# Reshaping an antibody against a bacterial tetratricopeptide repeat protein

The binder, an antibody Fv, covered a mostly helical surface of a bacterial tetratricopeptide repeat protein, including a short loop between helices. All structures and binding outcomes here were predicted from modeled complexes, not measured.

Target: MNLETFKASIAADTPPAATSCALQALWYDAKGQWDKAHELAQQEPDPIGAWVHAYLHRVEGDENNAGYWYKRADKPHSKAELSAEWDEISSALLAGD

Starting design: VH: EVQLLESGGRLVQPGGSLTLSCAASGFTISRYNMSWLRQAPGKGLEWVSGIGYLFGIKYYAASVKGRFTISRDNSKNTLYLQMNSLTADDTAVYYCAKSALGEFSGNFLNYWGQGTLVTVSS VL: DIQMTQSPSTLSASVGDRVNITCRASQSIENYLAWYQQKPGKAPKFLMYKASNLATGVPSRFSGSGSGTEFTLTISSLQPDDFATYYCQHSYNHRITFGQGTKVEIK

H: and L: mark the antibody's heavy and light chains, each numbered sequentially. Unprefixed residues belong to the target.

## Trial 1

L:Y32W, L:K50H and L:Y92T replaced a tyrosine touching Gln33 and hydrogen-bonding to Asp35, a lysine salt-bridged to Asp35, and a tyrosine whose backbone bonded to Gln33. Computed binding went down sharply, and no reliable complex emerged. Losing both Asp35 partners together may have been costly.

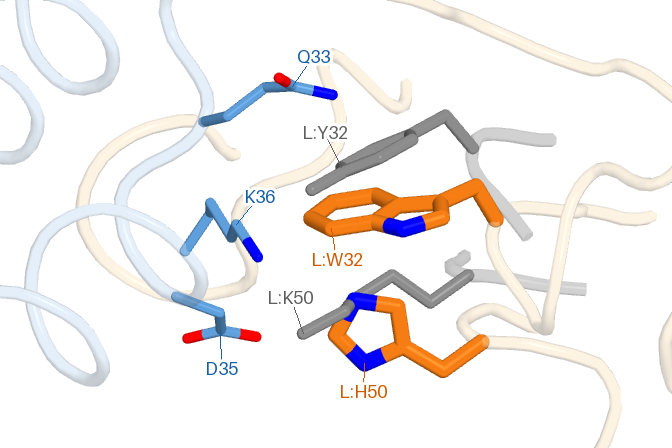
L:Y32W and L:K50H near Gln33, Asp35 and Lys36, with old side chains gray, new ones orange and target residues blue. These views use one predicted model apiece and draw its polar contacts as dashes; the text counts only contacts that most of the models share.

## Trial 2

H:G102R replaced a glycine that grazed Trp34 and Glu60. The variant ranked lower. The arginine rested against Glu60 without forming a salt bridge, and contacts with Leu82, Asp35 and Ala30 were lost elsewhere, suggesting that its bulk shifted the binder.

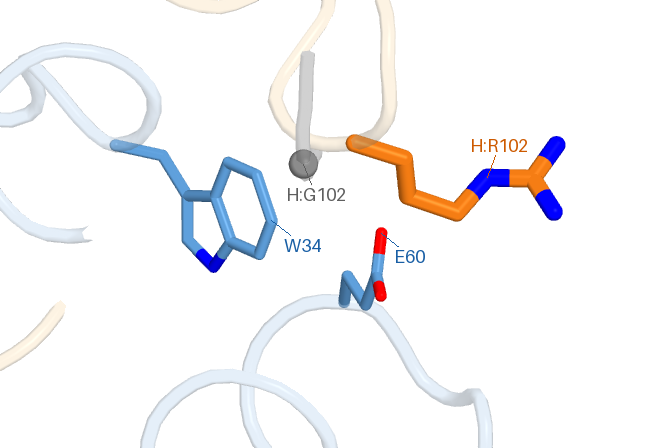
H:G102R beside Trp34 and Glu60.

## Trial 3

H:Y53G, H:L54V and H:S105R came together. H:Tyr53 had bonded to Asp29 and Ser83 and touched Val59 and Leu82. H:Leu54 had lain against Asp29, Ala30, Ser83 and Trp86, and H:Ser105 against Trp34. Predicted affinity decreased greatly, with no dependable pose. Shrinking two neighboring side chains plausibly hollowed out the interface.

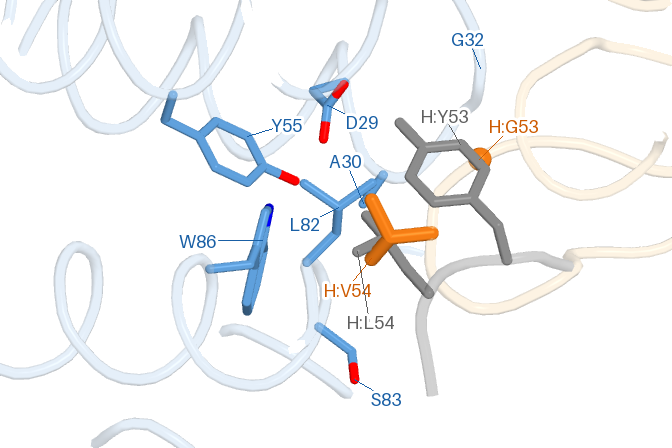
H:L54V and H:Y53G near Asp29, Ala30, Leu82 and Trp86.

## Trial 4

H:Y53R changed that same Asp29-bonded tyrosine, H:G106E a glycine whose backbone bonded to Gly32, and L:A55V a residue without lasting target contact. Computed binding went up, and this design became the current lead.

H:Arg53 formed a salt bridge with Asp29 and also bonded to its backbone. H:Glu106 packed against Gly32 and Trp34 and hydrogen-bonded to the backbone of Gln33 and Trp34, while L:Val55 stayed clear. Charge pairing and a closer hold on the loop probably outweighed a lost salt bridge between L:Glu30 and Lys36.

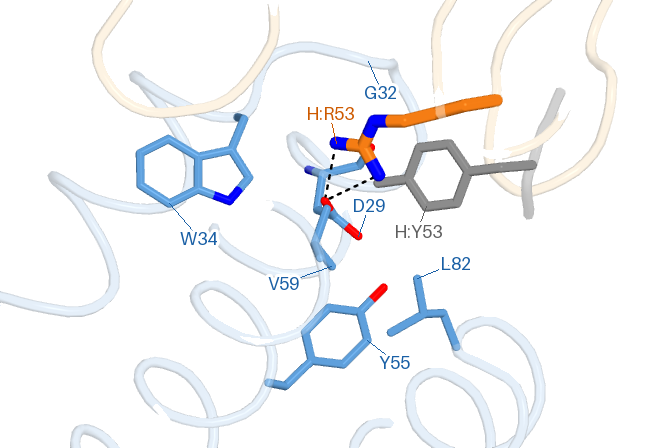
H:Y53R near Asp29, Val59 and Leu82.

## Trial 5

H:R53Y and H:E106G undid the swaps facing Asp29 and the loop, while H:F55G removed a ring lying against Lys7, Ile10, Ala30, Ser83 and Trp86. The result ranked far lower. The Asp29 salt bridge and the glutamate's bonds vanished, and H:Gly55 merely brushed Ser83. Lost polar contacts and lost burial could both have contributed.

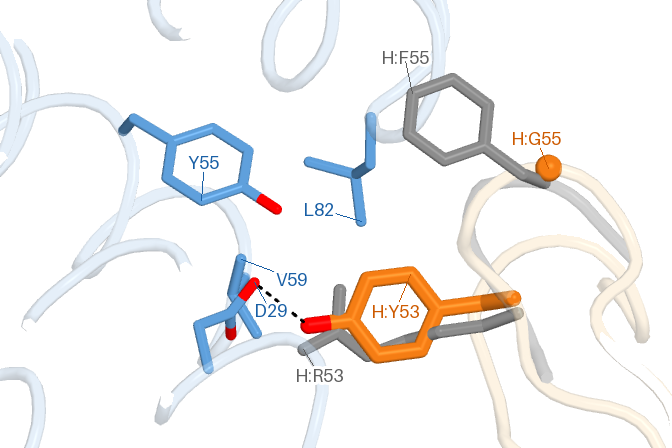
H:R53Y and H:F55G near Asp29, Val59 and Leu82, with the old binder laid onto the new pose.

## Trial 6

H:G52L, H:I57L and H:N107R altered a glycine with no stable contact, an isoleucine touching Ile10, and an asparagine skimming Gln33. Predicted affinity increased, so all three entered the current lead.

H:Leu52 packed against Lys31, H:Leu57 kept the Ile10 contact, and H:Arg107 paired with Asp35. H:Tyr59 also gained a hydrogen bond to Lys31. Covering the lysine's greasy stem and matching the aspartate's charge may both have helped.

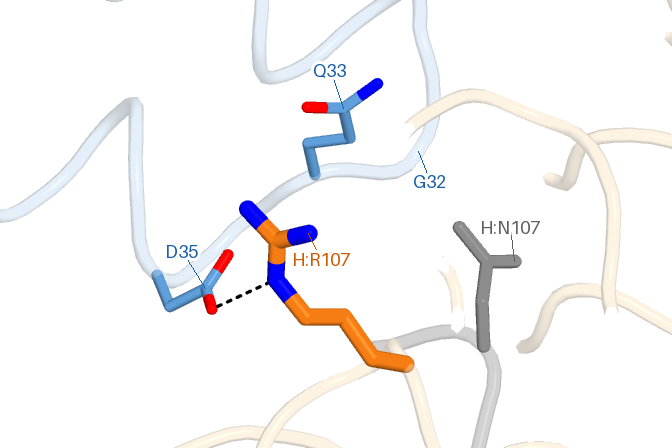
H:N107R beside Gly32, Gln33 and Asp35.

## Trial 7

H:F55Q and H:L57I changed the residues covering the Ile10 patch, and H:E106Y replaced the loop-binding glutamate. Computed binding went down steeply, leaving no trustworthy pose. Glutamine would probably cover the nonpolar patch poorly, and tyrosine lacks the carboxylate suited to accepting backbone hydrogen bonds.

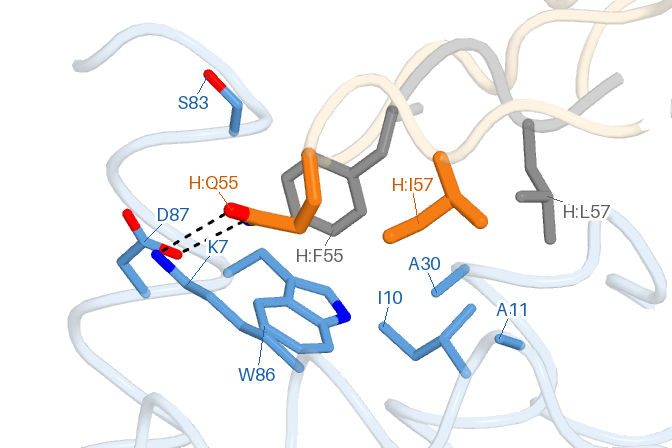
H:F55Q and H:L57I near Lys7, Ile10, Ala30 and Trp86.

## Trial 8

H:R31I replaced an arginine that bonded to the backbone of Arg58 and Val59 and touched Leu82. H:L57F enlarged the Ile10 contact residue, and H:Y59F removed the hydroxyl bonded to Lys31. This combination ranked lower. H:Phe57 still met Ile10, but H:Ile31 and H:Phe59 made only glancing contacts. The missing hydrogen bonds were the likeliest cause.

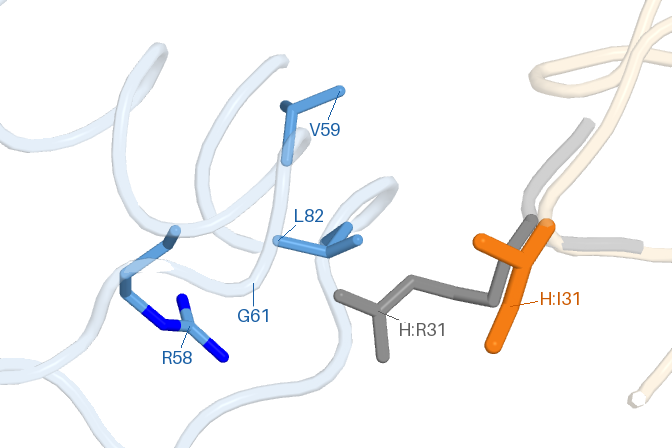
H:R31I near Arg58, Val59 and Leu82.

## Trial 9

H:L52F alone replaced the leucine resting on Lys31. Predicted affinity decreased. The ring settled against Ala30 and Gly32 instead. Despite some new contacts elsewhere, H:Asn33 lost its bond to Gly32, H:Arg31 its bond to Val59, and H:Leu54 its contact with Leu82. The ring was probably too bulky here.

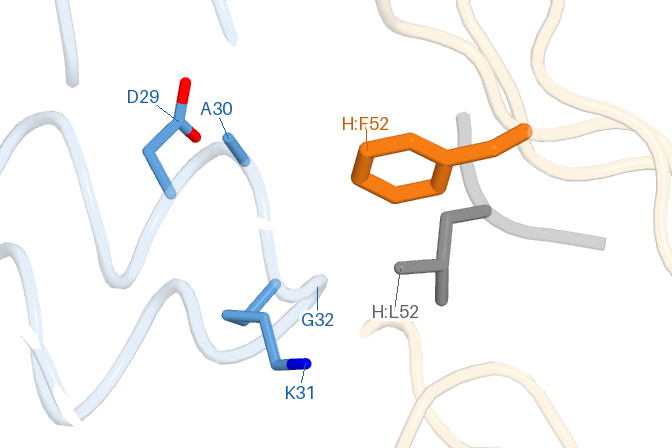
H:L52F beside Ala30, Lys31 and Gly32.

## Trial 10

L:H94P changed a histidine that by then only brushed Asp13 and Gln33. The design ranked higher and became the current lead. The proline scarcely reached Lys31, but L:Tyr32 gained a hydrogen bond to Asp35. Proline restricts backbone motion, so it may have helped indirectly by steadying its loop.

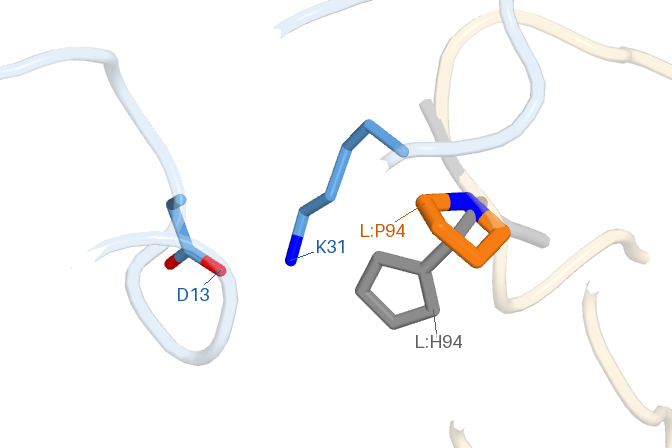
L:H94P near Asp13 and Lys31.

## Trial 11

H:F104I and H:N110S changed residues with no persistent target contact, and L:S91G changed one that grazed Gln33. Computed binding went up, and the current lead took all three. None of the new residues steadily touched the target. L:Tyr32 gained a bond to Gln33 while some packing was lost elsewhere, so the contacts did not explain the gain.

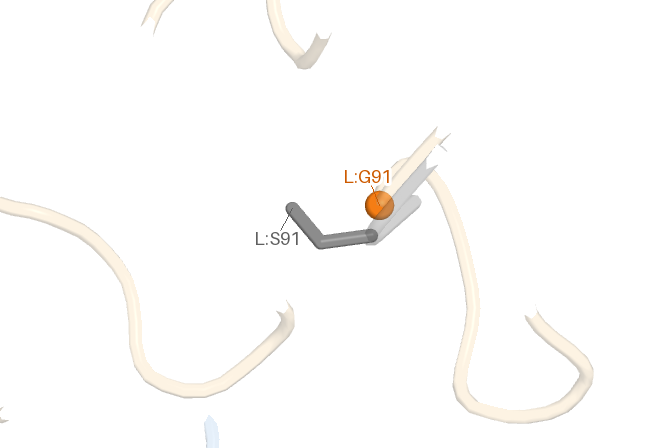
L:S91G, with no target residue close enough to draw.

## Trial 12

H:L57I altered the Ile10 contact, H:S105T a serine skimming Asp35, and L:Y32L the tyrosine bonded to Gln33 and Asp35. Predicted affinity decreased. H:Ile57 retained Ile10 and H:Thr105 bonded to Asp35, but L:Leu32 hardly reached either former partner, and H:Arg107 lost a bond to Gly32's backbone. The threonine's new bond apparently could not offset those losses.

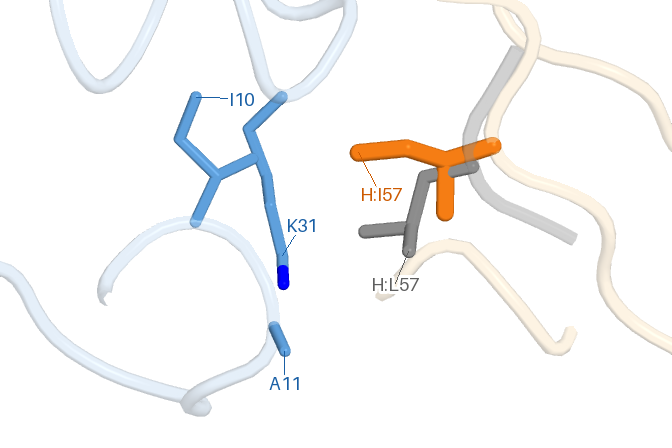
H:L57I near Ile10, Ala11 and Lys31.

## Trial 13

H:L52W, H:L101N and H:E106I replaced the leucines against Lys31 and Glu60 and the glutamate holding the loop. The variant ranked much lower and yielded no convincing complex. Tryptophan may have crowded the site, as phenylalanine seemed to, and isoleucine's side chain cannot hydrogen-bond.

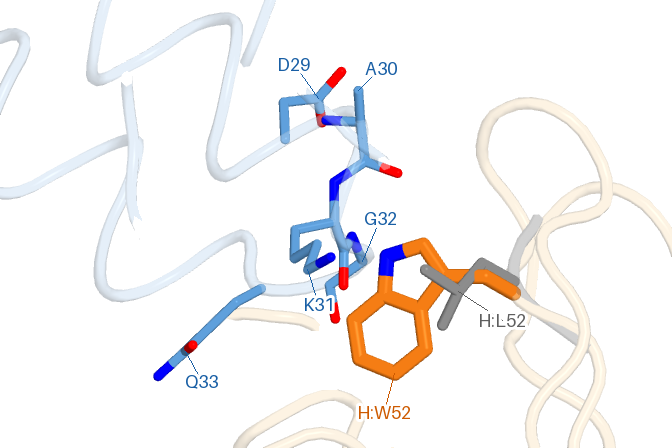
H:L52W near Ala30, Lys31 and Gly32, with the variant laid onto the earlier design's pose.

## Trial 14

H:L54Y changed a leucine nestled among Ala30, Leu82, Ser83 and Trp86. H:F55D replaced the neighboring ring over Ile10 and Trp86, and H:Y59L the hydrogen-bond partner of Lys31. Computed binding went down heavily, and the pose was uncertain. Crowding, a charge on a nonpolar patch and a lost hydroxyl were all plausible causes.

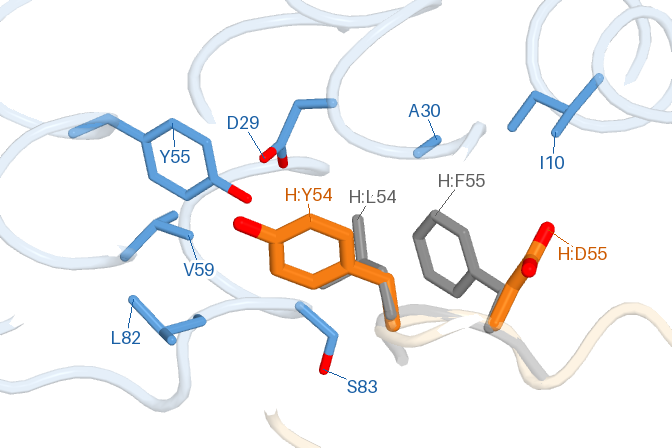
H:L54Y and H:F55D near Ile10, Ala30 and Leu82, with the variant laid onto the earlier design's pose.

## Trial 15

H:G102L replaced the glycine lying lightly against Trp34, Asp35 and Glu60. It ranked lower. The leucine packed against Trp34, Val59 and Glu60, but H:Arg31, H:Leu101 and H:Glu106 each lost a contact, and H:Glu103 came close to the like-charged Glu60. As with arginine, added bulk seemed to displace useful neighbors.

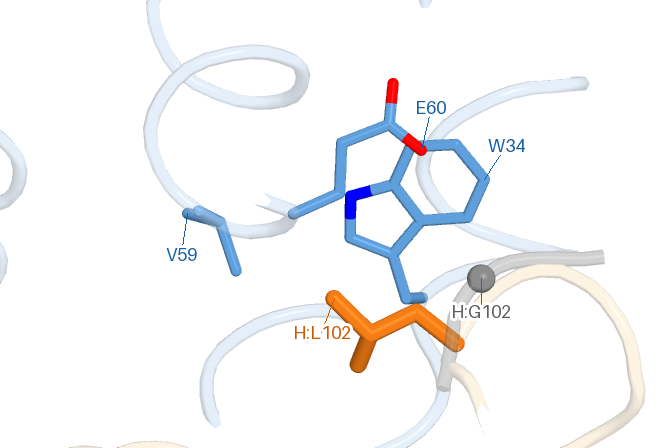
H:G102L beside Trp34, Val59 and Glu60.

## The resulting design

The best design came from trial 11 and carried the swaps from trials 4, 6, 10 and 11. It ranked far higher than the start, with a confidently predicted interface.

Final design: VH: EVQLLESGGRLVQPGGSLTLSCAASGFTISRYNMSWLRQAPGKGLEWVSGILRLFGLKYYAASVKGRFTISRDNSKNTLYLQMNSLTADDTAVYYCAKSALGEISERFLSYWGQGTLVTVSS VL: DIQMTQSPSTLSASVGDRVNITCRASQSIENYLAWYQQKPGKAPKFLMYKASNLVTGVPSRFSGSGSGTEFTLTISSLQPDDFATYYCQHGYNPRITFGQGTKVEIK

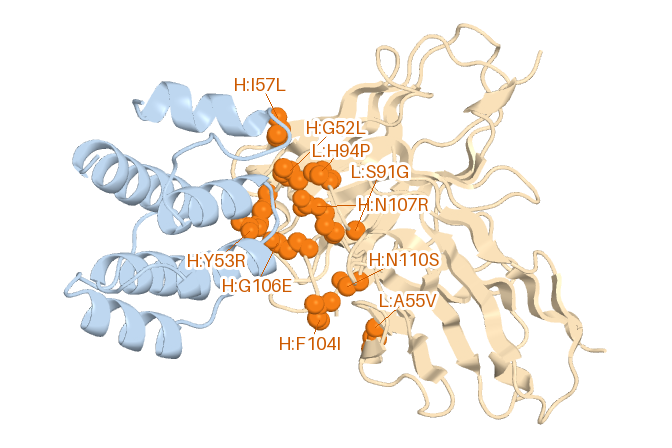
The final complex, with the target pale blue, the binder pale orange and side chains that differ from the start as orange spheres.

## What this target wants

The predictions favored nonpolar cover for the patch around Ile10, Ala30, Leu82 and Trp86, supplied by H:Leu54, H:Phe55 and H:Leu57, plus a medium-sized H:Leu52 against Lys31. They also favored positive partners for two aspartates: H:Arg53 for Asp29 and L:Lys50 for Asp35.

Hydrogen-bonding side chains held the stretch from Lys31 to Asp35: H:Asn33, H:Tyr59, H:Glu106, L:Tyr32 and H:Arg107, which ended up bonded to Lys31, Gly32 and Gln33 rather than Asp35. Nearby, H:Glu103 met Trp34 and His38, H:Leu101 covered Glu60, and H:Arg31 bonded to the backbone of Arg58 and Val59. Most of these preferences were inferred from contacts or grouped swaps.

Single swaps favored proline over histidine at L:94 and argued against bulk at H:102 or phenylalanine at H:52. Grouped swaps suggested avoiding small or polar residues at H:55 and keeping the hydrogen-bonding groups at H:31, H:59, H:106 and L:32.